# Substitutions in a helical minibinder against a Streptomyces Knr4/Smi1-like protein

The target, a Knr4/Smi1-like domain-containing protein from Streptomyces: MSIEFETTGPGADAALLAAFEGRTGLRIPVACRQLLHRHNGGELPSNFLDTPTGRDVGVGVTEMLGVDTGDDCDIEVRLRELRGRAPDWFLPLFDAECGNVVGVSVSDSDEGRVYFWDHEREGTGRAVVEVADTLDAFMESLRPVDDWDDEDN

The starting design, an 88-residue minibinder: MTEEELAEERKEKLEEQKEFVEEKLDELEEKMKGNKNFNEADARAFKKSRRRLKRFGGNLKKFRKFWRFFKRSLYPELEKKVRRLYNQ

Co-folded model of the target and the binder:
Amino acid sequence: MSIEFETTGPGADAALLAAFEGRTGLRIPVACRQLLHRHNGGELPSNFLDTPTGRDVGVGVTEMLGVDTGDDCDIEVRLRELRGRAPDWFLPLFDAECGNVVGVSVSDSDEGRVYFWDHEREGTGRAVVEVADTLDAFMESLRPVDDWDDEDN
Amino acid sequence: MTEEELAEERKEKLEEQKEFVEEKLDELEEKMKGNKNFNEADARAFKKSRRRLKRFGGNLKKFRKFWRFFKRSLYPELEKKVRRLYNQ
Repeated sequence: MSIEFETTGPGADAALLAAFEGRTGLRIPVACRQLLHRHNGGELPSNFLDTPTGRDVGVGVTEMLGVDTGDDCDIEVRLRELRGRAPDWFLPLFDAECGNVVGVSVSDSDEGRVYFWDHEREGTGRAVVEVADTLDAFMESLRPVDDWDDEDN
Repeated sequence: MTEEELAEERKEKLEEQKEFVEEKLDELEEKMKGNKNFNEADARAFKKSRRRLKRFGGNLKKFRKFWRFFKRSLYPELEKKVRRLYNQ
């Protein structure tokens, strides 16, 4: 599955990912490992994710996170920000608009399933919602913004 | 209208839209920062929006997509957040 990136870095090799797993104690799901191997983070075009949270046009998904990126778009940076706020099984992989996050389960029971974390629902027991069975399905579900119908033309 | 005149009109519109985005991001962030519940996720939202504006603002095609994204989703959602923080 490919998604068009506006910017992206070189892929993460096995040593980089193994170091991440050693530092965090988390095992990266196979689909996530494959994606990171191709693209170690990057900026996305203006894409939308439909969620059951009732947003009119969906939620913008803006950036893929990477490992050891050296900037804020880093999985470990997001893990630290989410500690105690998101479930322990939630592996951040994409930033969404308004400070929200898309992540993948590392739980044995639903490994690889994709969830959306809404920071405004933190503490309600309803902050995470499933948005796709697999990472590929998630990436296929993203909708680009149609820019051909500019009313000001 | 000549091609040169059309290109100039598009450039002027682009600058107006960039200025609008910058102005609204500044206004919304100032309002949100005044609330005790402003957190790291909120700060990240504004930082990322400004970075995307800078990165895409130099390319007409990319900026048009960013502008529609801002107008249709990001700006309304940030306005809703401000209202919720201040019980509007």

The site is mostly acidic. Binder helix 2 runs from target Gly99 and His119 across a band of carboxylates, meeting Glu81, Asp95, Glu63 and Glu43 with its own Arg44, Lys48, Arg51 and Arg55. Helix 3 covers target Val145 and Phe48 and reaches Glu120. All structures and binding outcomes described here come from computation rather than measurement.

## The faces of helices 2 and 3

The first mutant, Arg68→Leu with Ser73→Thr in helix 3, is predicted to bind about as well as the start. Leu68 keeps target Val145 and trades Asp147 and a backbone hydrogen bond to Asp149 for contact with Trp148. Thr73 leaves target Phe48 and Glu97 for Val57. The gains and losses may cancel. The start remains the reference, the best design so far, on which each mutant is built and against which it is judged.

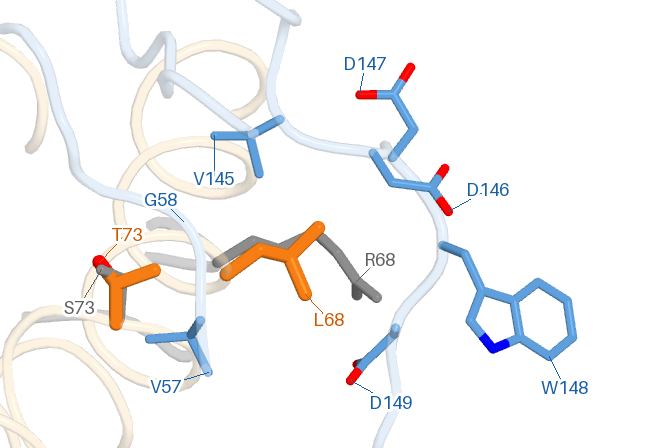
Arg68→Leu and Ser73→Thr near target Val57, Val145 and Trp148, with old side chains gray, new ones orange and target residues blue. The close-ups each come from a single predicted structure, whose polar contacts are dashed; only those that persist from model to model count as bonds in the text.

Predicted affinity is lower with Ala45→Ile in helix 2 and Phe66→Leu in helix 3. Position 66 only grazes target Ser46 either way. Ile45 extends from target Cys98 onto Gly99, while binder Ala41 loses Gly99 and His119. The branched side chain may prop this end of the helix away, though the two substitutions are not separated.

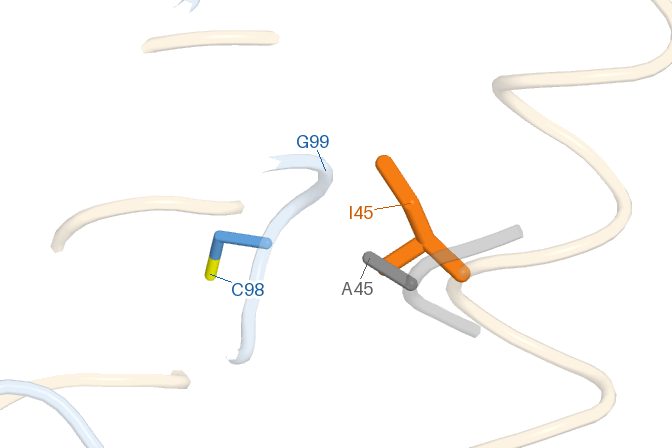
Ala45→Ile beside target Cys98 and Gly99.

A mutant with Asp42→Ser and Arg44→Tyr in helix 2 and Leu74→His in helix 3 is predicted to bind far worse. It has no reliable placement, so only the old contacts can be read. Binder Asp42 and Leu74 are marginal in the reference, but Arg44 pairs with target Glu81, lies against Arg78 and hydrogen-bonds to the Gly99 backbone. Tyrosine cannot form that salt bridge, which makes it the likeliest culprit.

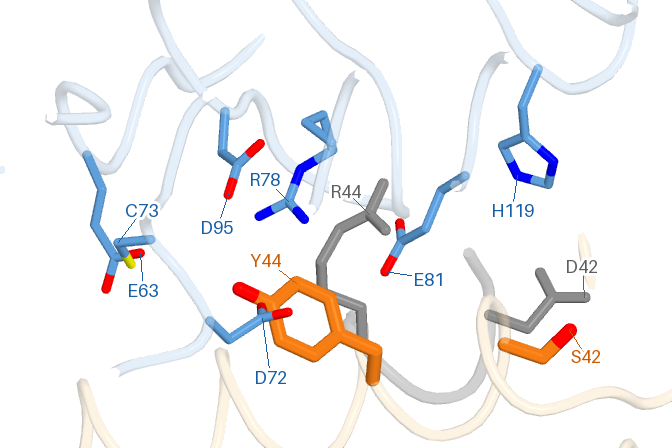
Arg44→Tyr and Asp42→Ser, laid onto the reference pose, with target Arg78, Glu81 and His119.

Combining Ala41→Asp, Ala45→Gly and Phe56→Tyr in helix 2 with Arg68→Leu is computed to be favorable. Asp41 keeps alanine's contacts with target Gly99 and His119 and adds a salt bridge to Arg85, despite the nearby negative charge of Glu122. Gly45 and Tyr56 touch the target only lightly, and Leu68 rests on its Val145 and Asp147. Binder Asp42 gains a hydrogen bond to target His119, and binder Arg51 switches from Glu63 to Asp72. The Arg85 pairing is an attractive explanation, but no substitution is isolated. All four enter the new reference.

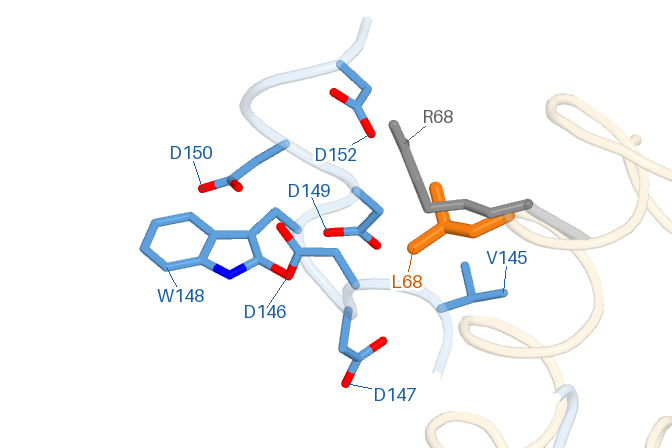
Arg68→Leu beside target Val145, Asp147 and Asp149.

## Around target Arg85 and His119

Asp42→Leu with Leu68→Thr lowers predicted affinity. Leu42 still meets target His119, but its side chain cannot hydrogen-bond, and the smaller Thr68 keeps Val145 while losing Asp147. Binder Arg51 also releases target Asp72, and binder Lys81 loses its hydrogen bond to the Cys98 backbone. A weakened polar network around His119 could account for this, as could thinner packing at position 68.

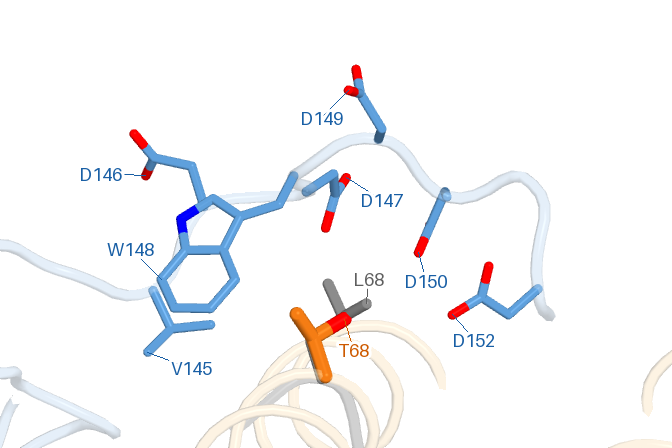
Leu68→Thr with target Val145, Asp147 and Trp148.

The helix 2 pair Asp41→Gly and Arg51→Asn is computed to be strongly unfavorable. Each removes a salt bridge, to target Arg85 and Asp72 respectively. Gly41 also gives up the packing against His119, and Asn51 finds no lasting partner. Glycine's flexibility may loosen the helix as well.

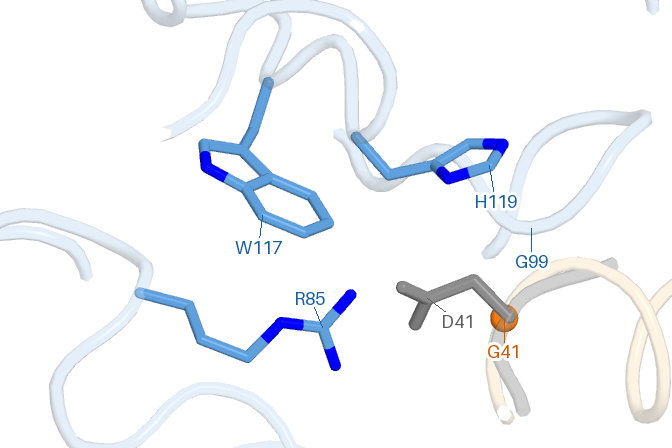
Asp41→Gly among target Arg85, Gly99, Trp117 and His119.

With Asp41→His and, in helix 3, Arg64→His, predicted affinity is far lower. His41 fits against target Glu81, Gly99, Trp117 and His119 but lacks the salt bridge to Arg85. His64 loses arginine's pairing with target Asp149 and merely brushes Asn153. Helix 3 also sheds some packing on target Ser46 and Phe48, and binder Arg51 loses Asp72. Broader contact at position 41 apparently does not make up for these losses.

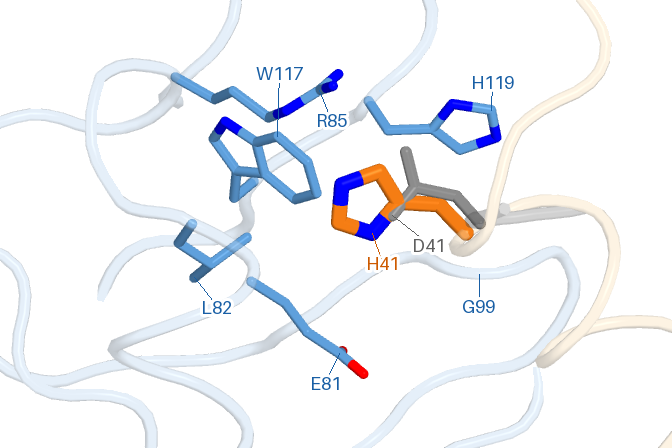
Asp41→His surrounded by target Glu81, Arg85, Trp117 and His119.

The mutant carrying Gln17→Arg in helix 1 and Asn39→Lys in the loop before helix 2 is predicted to bind better. Asn39 scarcely reaches the target, whereas Lys39 hydrogen-bonds to its His119 backbone and forms a salt bridge with Glu122. The close approach of binder Asp41 to Glu122 disappears too. Arg17 just reaches target Asp150 and Asn153, so Lys39 looks the larger contributor, although extra positive charge at either position may suit this acidic surface. Binder Arg51 again loses Asp72, suggesting that this bridge is dispensable. Both substitutions are carried forward.

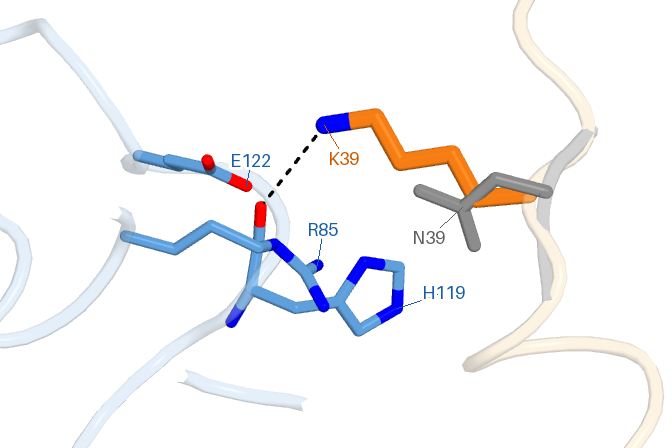
Asn39→Lys near target Arg85, His119 and Glu122.

## Across the two contact helices

Asp41→Met together with Phe69→Leu in helix 3 is predicted to bind much worse. Like histidine, Met41 lies against target Glu81, Gly99, Trp117 and His119 without pairing with Arg85. Leu69 retains target Phe48 and Gly60 but loses Ser46 and Glu97. The binder shifts, its Arg52 gaining a salt bridge to target Glu97 and its Arg55 losing packing on Glu43. Glycine, histidine and methionine at position 41 all accompany large losses, which points to the missing carboxylate, though each comes with a second substitution.

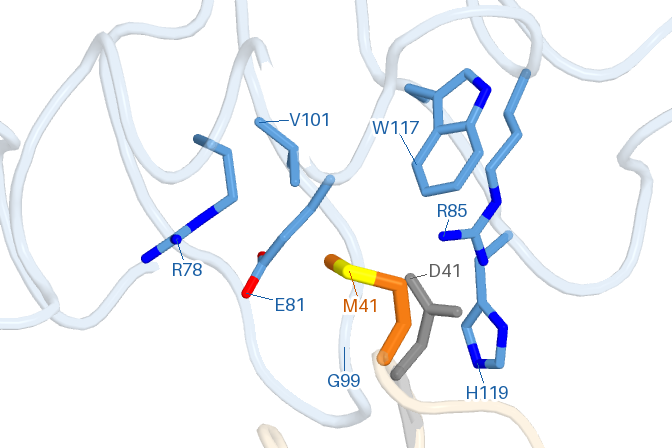
Asp41→Met with target Glu81, Arg85, Trp117 and His119.

For Lys39→Leu, Gly45→Lys, Tyr56→Asn and, in helix 3, Arg84→Lys, predicted affinity falls sharply. No trustworthy complex emerges. In the reference, Lys39 pairs with target Glu122, Tyr56 now hydrogen-bonds to target Glu43, and Arg84 pairs with target Glu120. Leucine cannot keep the Glu122 bridge, and a lysine at 45 would probably crowd target Cys98 and Gly99, as isoleucine may do there.

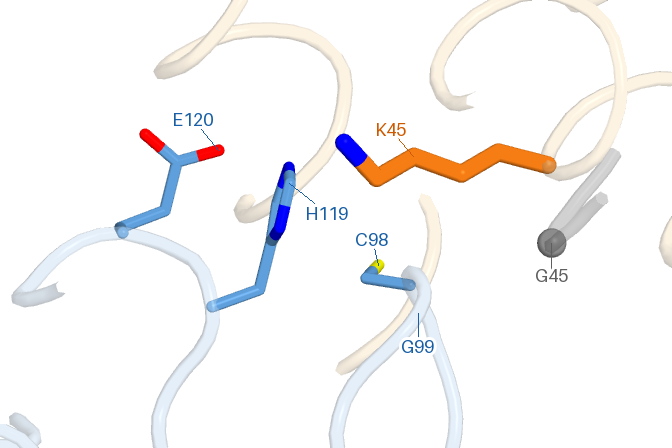
Gly45→Lys beside target Cys98, Gly99, His119 and Glu120.

The set Lys39→Arg, Asp42→Ala, Arg44→Phe and Arg55→Glu is computed to be highly unfavorable, and its position on the target is uncertain. Position 39 stays positive, but Ala42 cannot supply the hydrogen bond to target His119, nor Phe44 the salt bridge to Glu81. Binder Glu55 would put a negative charge opposite target Glu43, the arginine's former partner. Any of these could contribute.

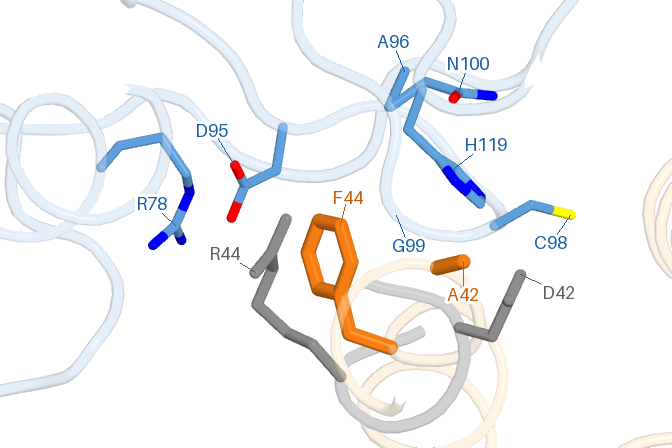
Arg44→Phe and Asp42→Ala, superimposed on the reference pose, with target Arg78, Gly99 and His119.

A mutant combining Asp42→Asn with Phe69→Leu, Arg72→Gly and Lys80→Ile in helix 3 has far lower predicted affinity. Without a dependable model of the complex, the reasons are conjecture. Ile80 cannot reproduce lysine's salt bridge to target Asp56, and Leu69 offers less surface to target Phe48. Binder Arg72 makes little contact, but glycine there could destabilize the helix. Asn42 can still hydrogen-bond in principle, though it is uncharged.

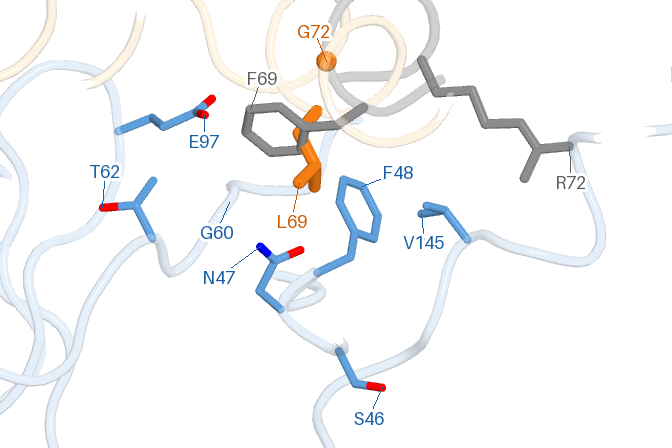
Phe69→Leu and Arg72→Gly near target Ser46, Phe48 and Glu97.

Arg17→Glu, Asp42→Pro, Tyr56→Ala and Lys65→Leu, spread over all three helices, give a design predicted to bind far worse. It too cannot be placed with confidence. Pro42 and Ala56 lack the groups that hydrogen-bond to target His119 and Glu43, and proline may distort helix 2. Binder Arg17 and Lys65 only skim the surface, but replacing them makes the binder less positive against an acidic partner.

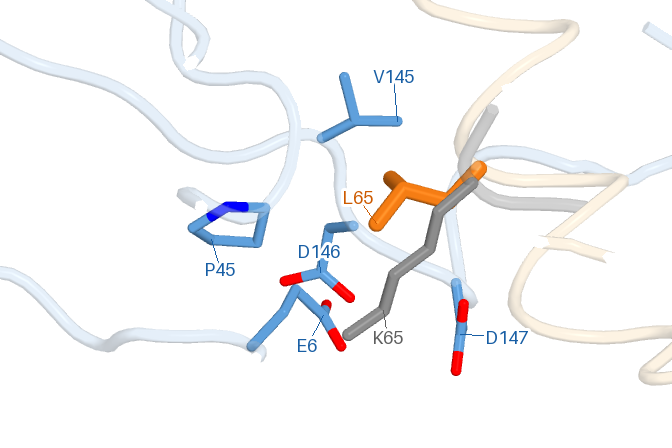
Lys65→Leu, overlaid on the reference pose, with target Glu6, Val145 and Asp147.

## From target Glu120 to Asp95 and Phe48

The charge-preserving pair Asp42→Glu and Lys81→Arg is computed to be unfavorable. Glu42 keeps the hydrogen bond to target His119, and Arg81, late in helix 3, keeps lysine's interactions with Cys98, His119 and Glu120. Each larger side chain, however, approaches a like charge: Glu42 nears target Glu120, and Arg81 nears target Arg55. Repulsion is a plausible cost, and the reference stands.

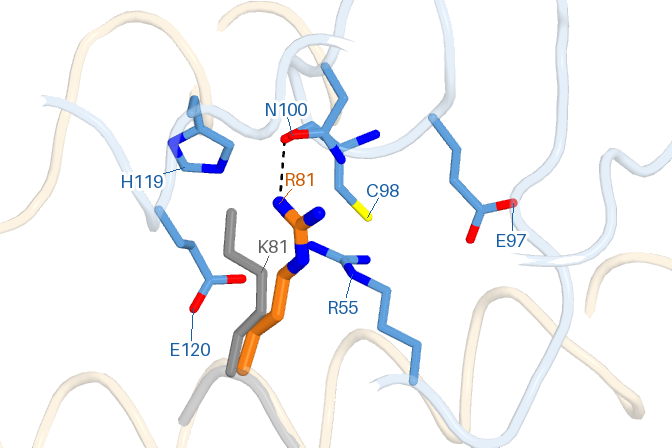
Lys81→Arg among target Arg55, Cys98, His119 and Glu120.

With Lys48→Asn and Leu53→Val in helix 2 plus Phe69→Leu, predicted affinity is higher. Lys48 forms salt bridges with target Glu63, Asp72 and Asp95 but sits close to Arg78; Asn48 simply hydrogen-bonds to Asp95. Leu69 keeps target Ser46 and Phe48 while leaving Gly60 and Glu97, and position 53 has no persistent contact before or after. Binder Arg52 and Arg55 gain salt bridges to target Glu97 and Glu63 respectively, and Asp41 settles against target Trp117. Relief of repulsion and these new pairings may outweigh the lost bridges, though the credit cannot be divided. Leu69 is evidently tolerated here, so the earlier losses involving it may owe more to its companions. All three substitutions are kept.

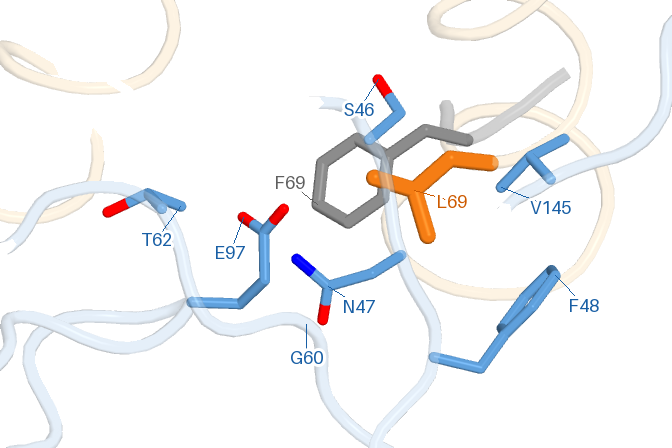
Phe69→Leu with target Ser46, Phe48, Gly60 and Glu97.

## The assembled interface

This last mutant is the best design of the run, with a confidently modelled interface and a predicted affinity far above that of the start. It carries Gln17→Arg, Asn39→Lys, Ala41→Asp, Ala45→Gly, Lys48→Asn, Leu53→Val, Phe56→Tyr, Arg68→Leu and Phe69→Leu.

Its sequence: MTEEELAEERKEKLEERKEFVEEKLDELEEKMKGNKNFKEDDARGFKNSRRRVKRYGGNLKKFRKFWLLFKRSLYPELEKKVRRLYNQ

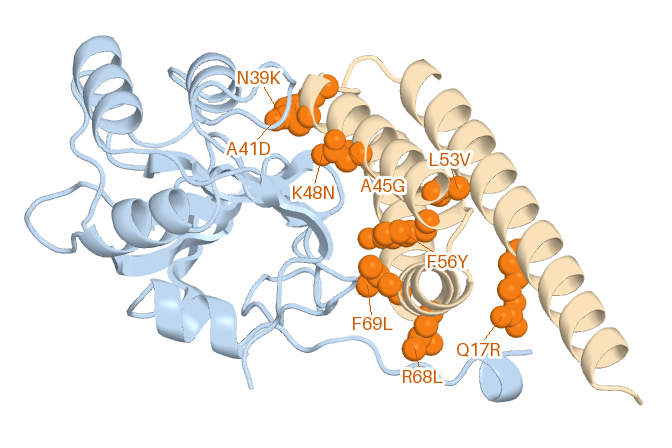
The final complex, with the target pale blue, the binder pale orange and side chains that differ from the start as orange spheres.

Since every mutant changes more than one residue, preferences at single positions remain inferences. Around the start of helix 2, the predictions favor closely matched polar groups: lysine at 39 for target Glu122, aspartate at 41 for Arg85, aspartate at 42 for His119 and arginine at 44 for Glu81, with a very small residue at 45 against Cys98 and Gly99. Further along, a neutral hydrogen-bonding residue suits binder position 48, near target Asp95 and Arg78, while arginines at 51, 52 and 55 meet target Glu63, Glu97 and Glu43. On helix 3, the predictions favor nonpolar side chains at 68 and 69 over target Val145 and Phe48, with Lys81 and Arg84 facing target Glu120.

The predictions argue against trading the carboxylate at binder position 41 for more packing, placing aromatics at 44 or bulk at 45, and replacing Asp42, even with glutamate. They also discourage stripping basic residues that face the target's acidic patches, position 48 aside, and lengthening side chains toward a like charge.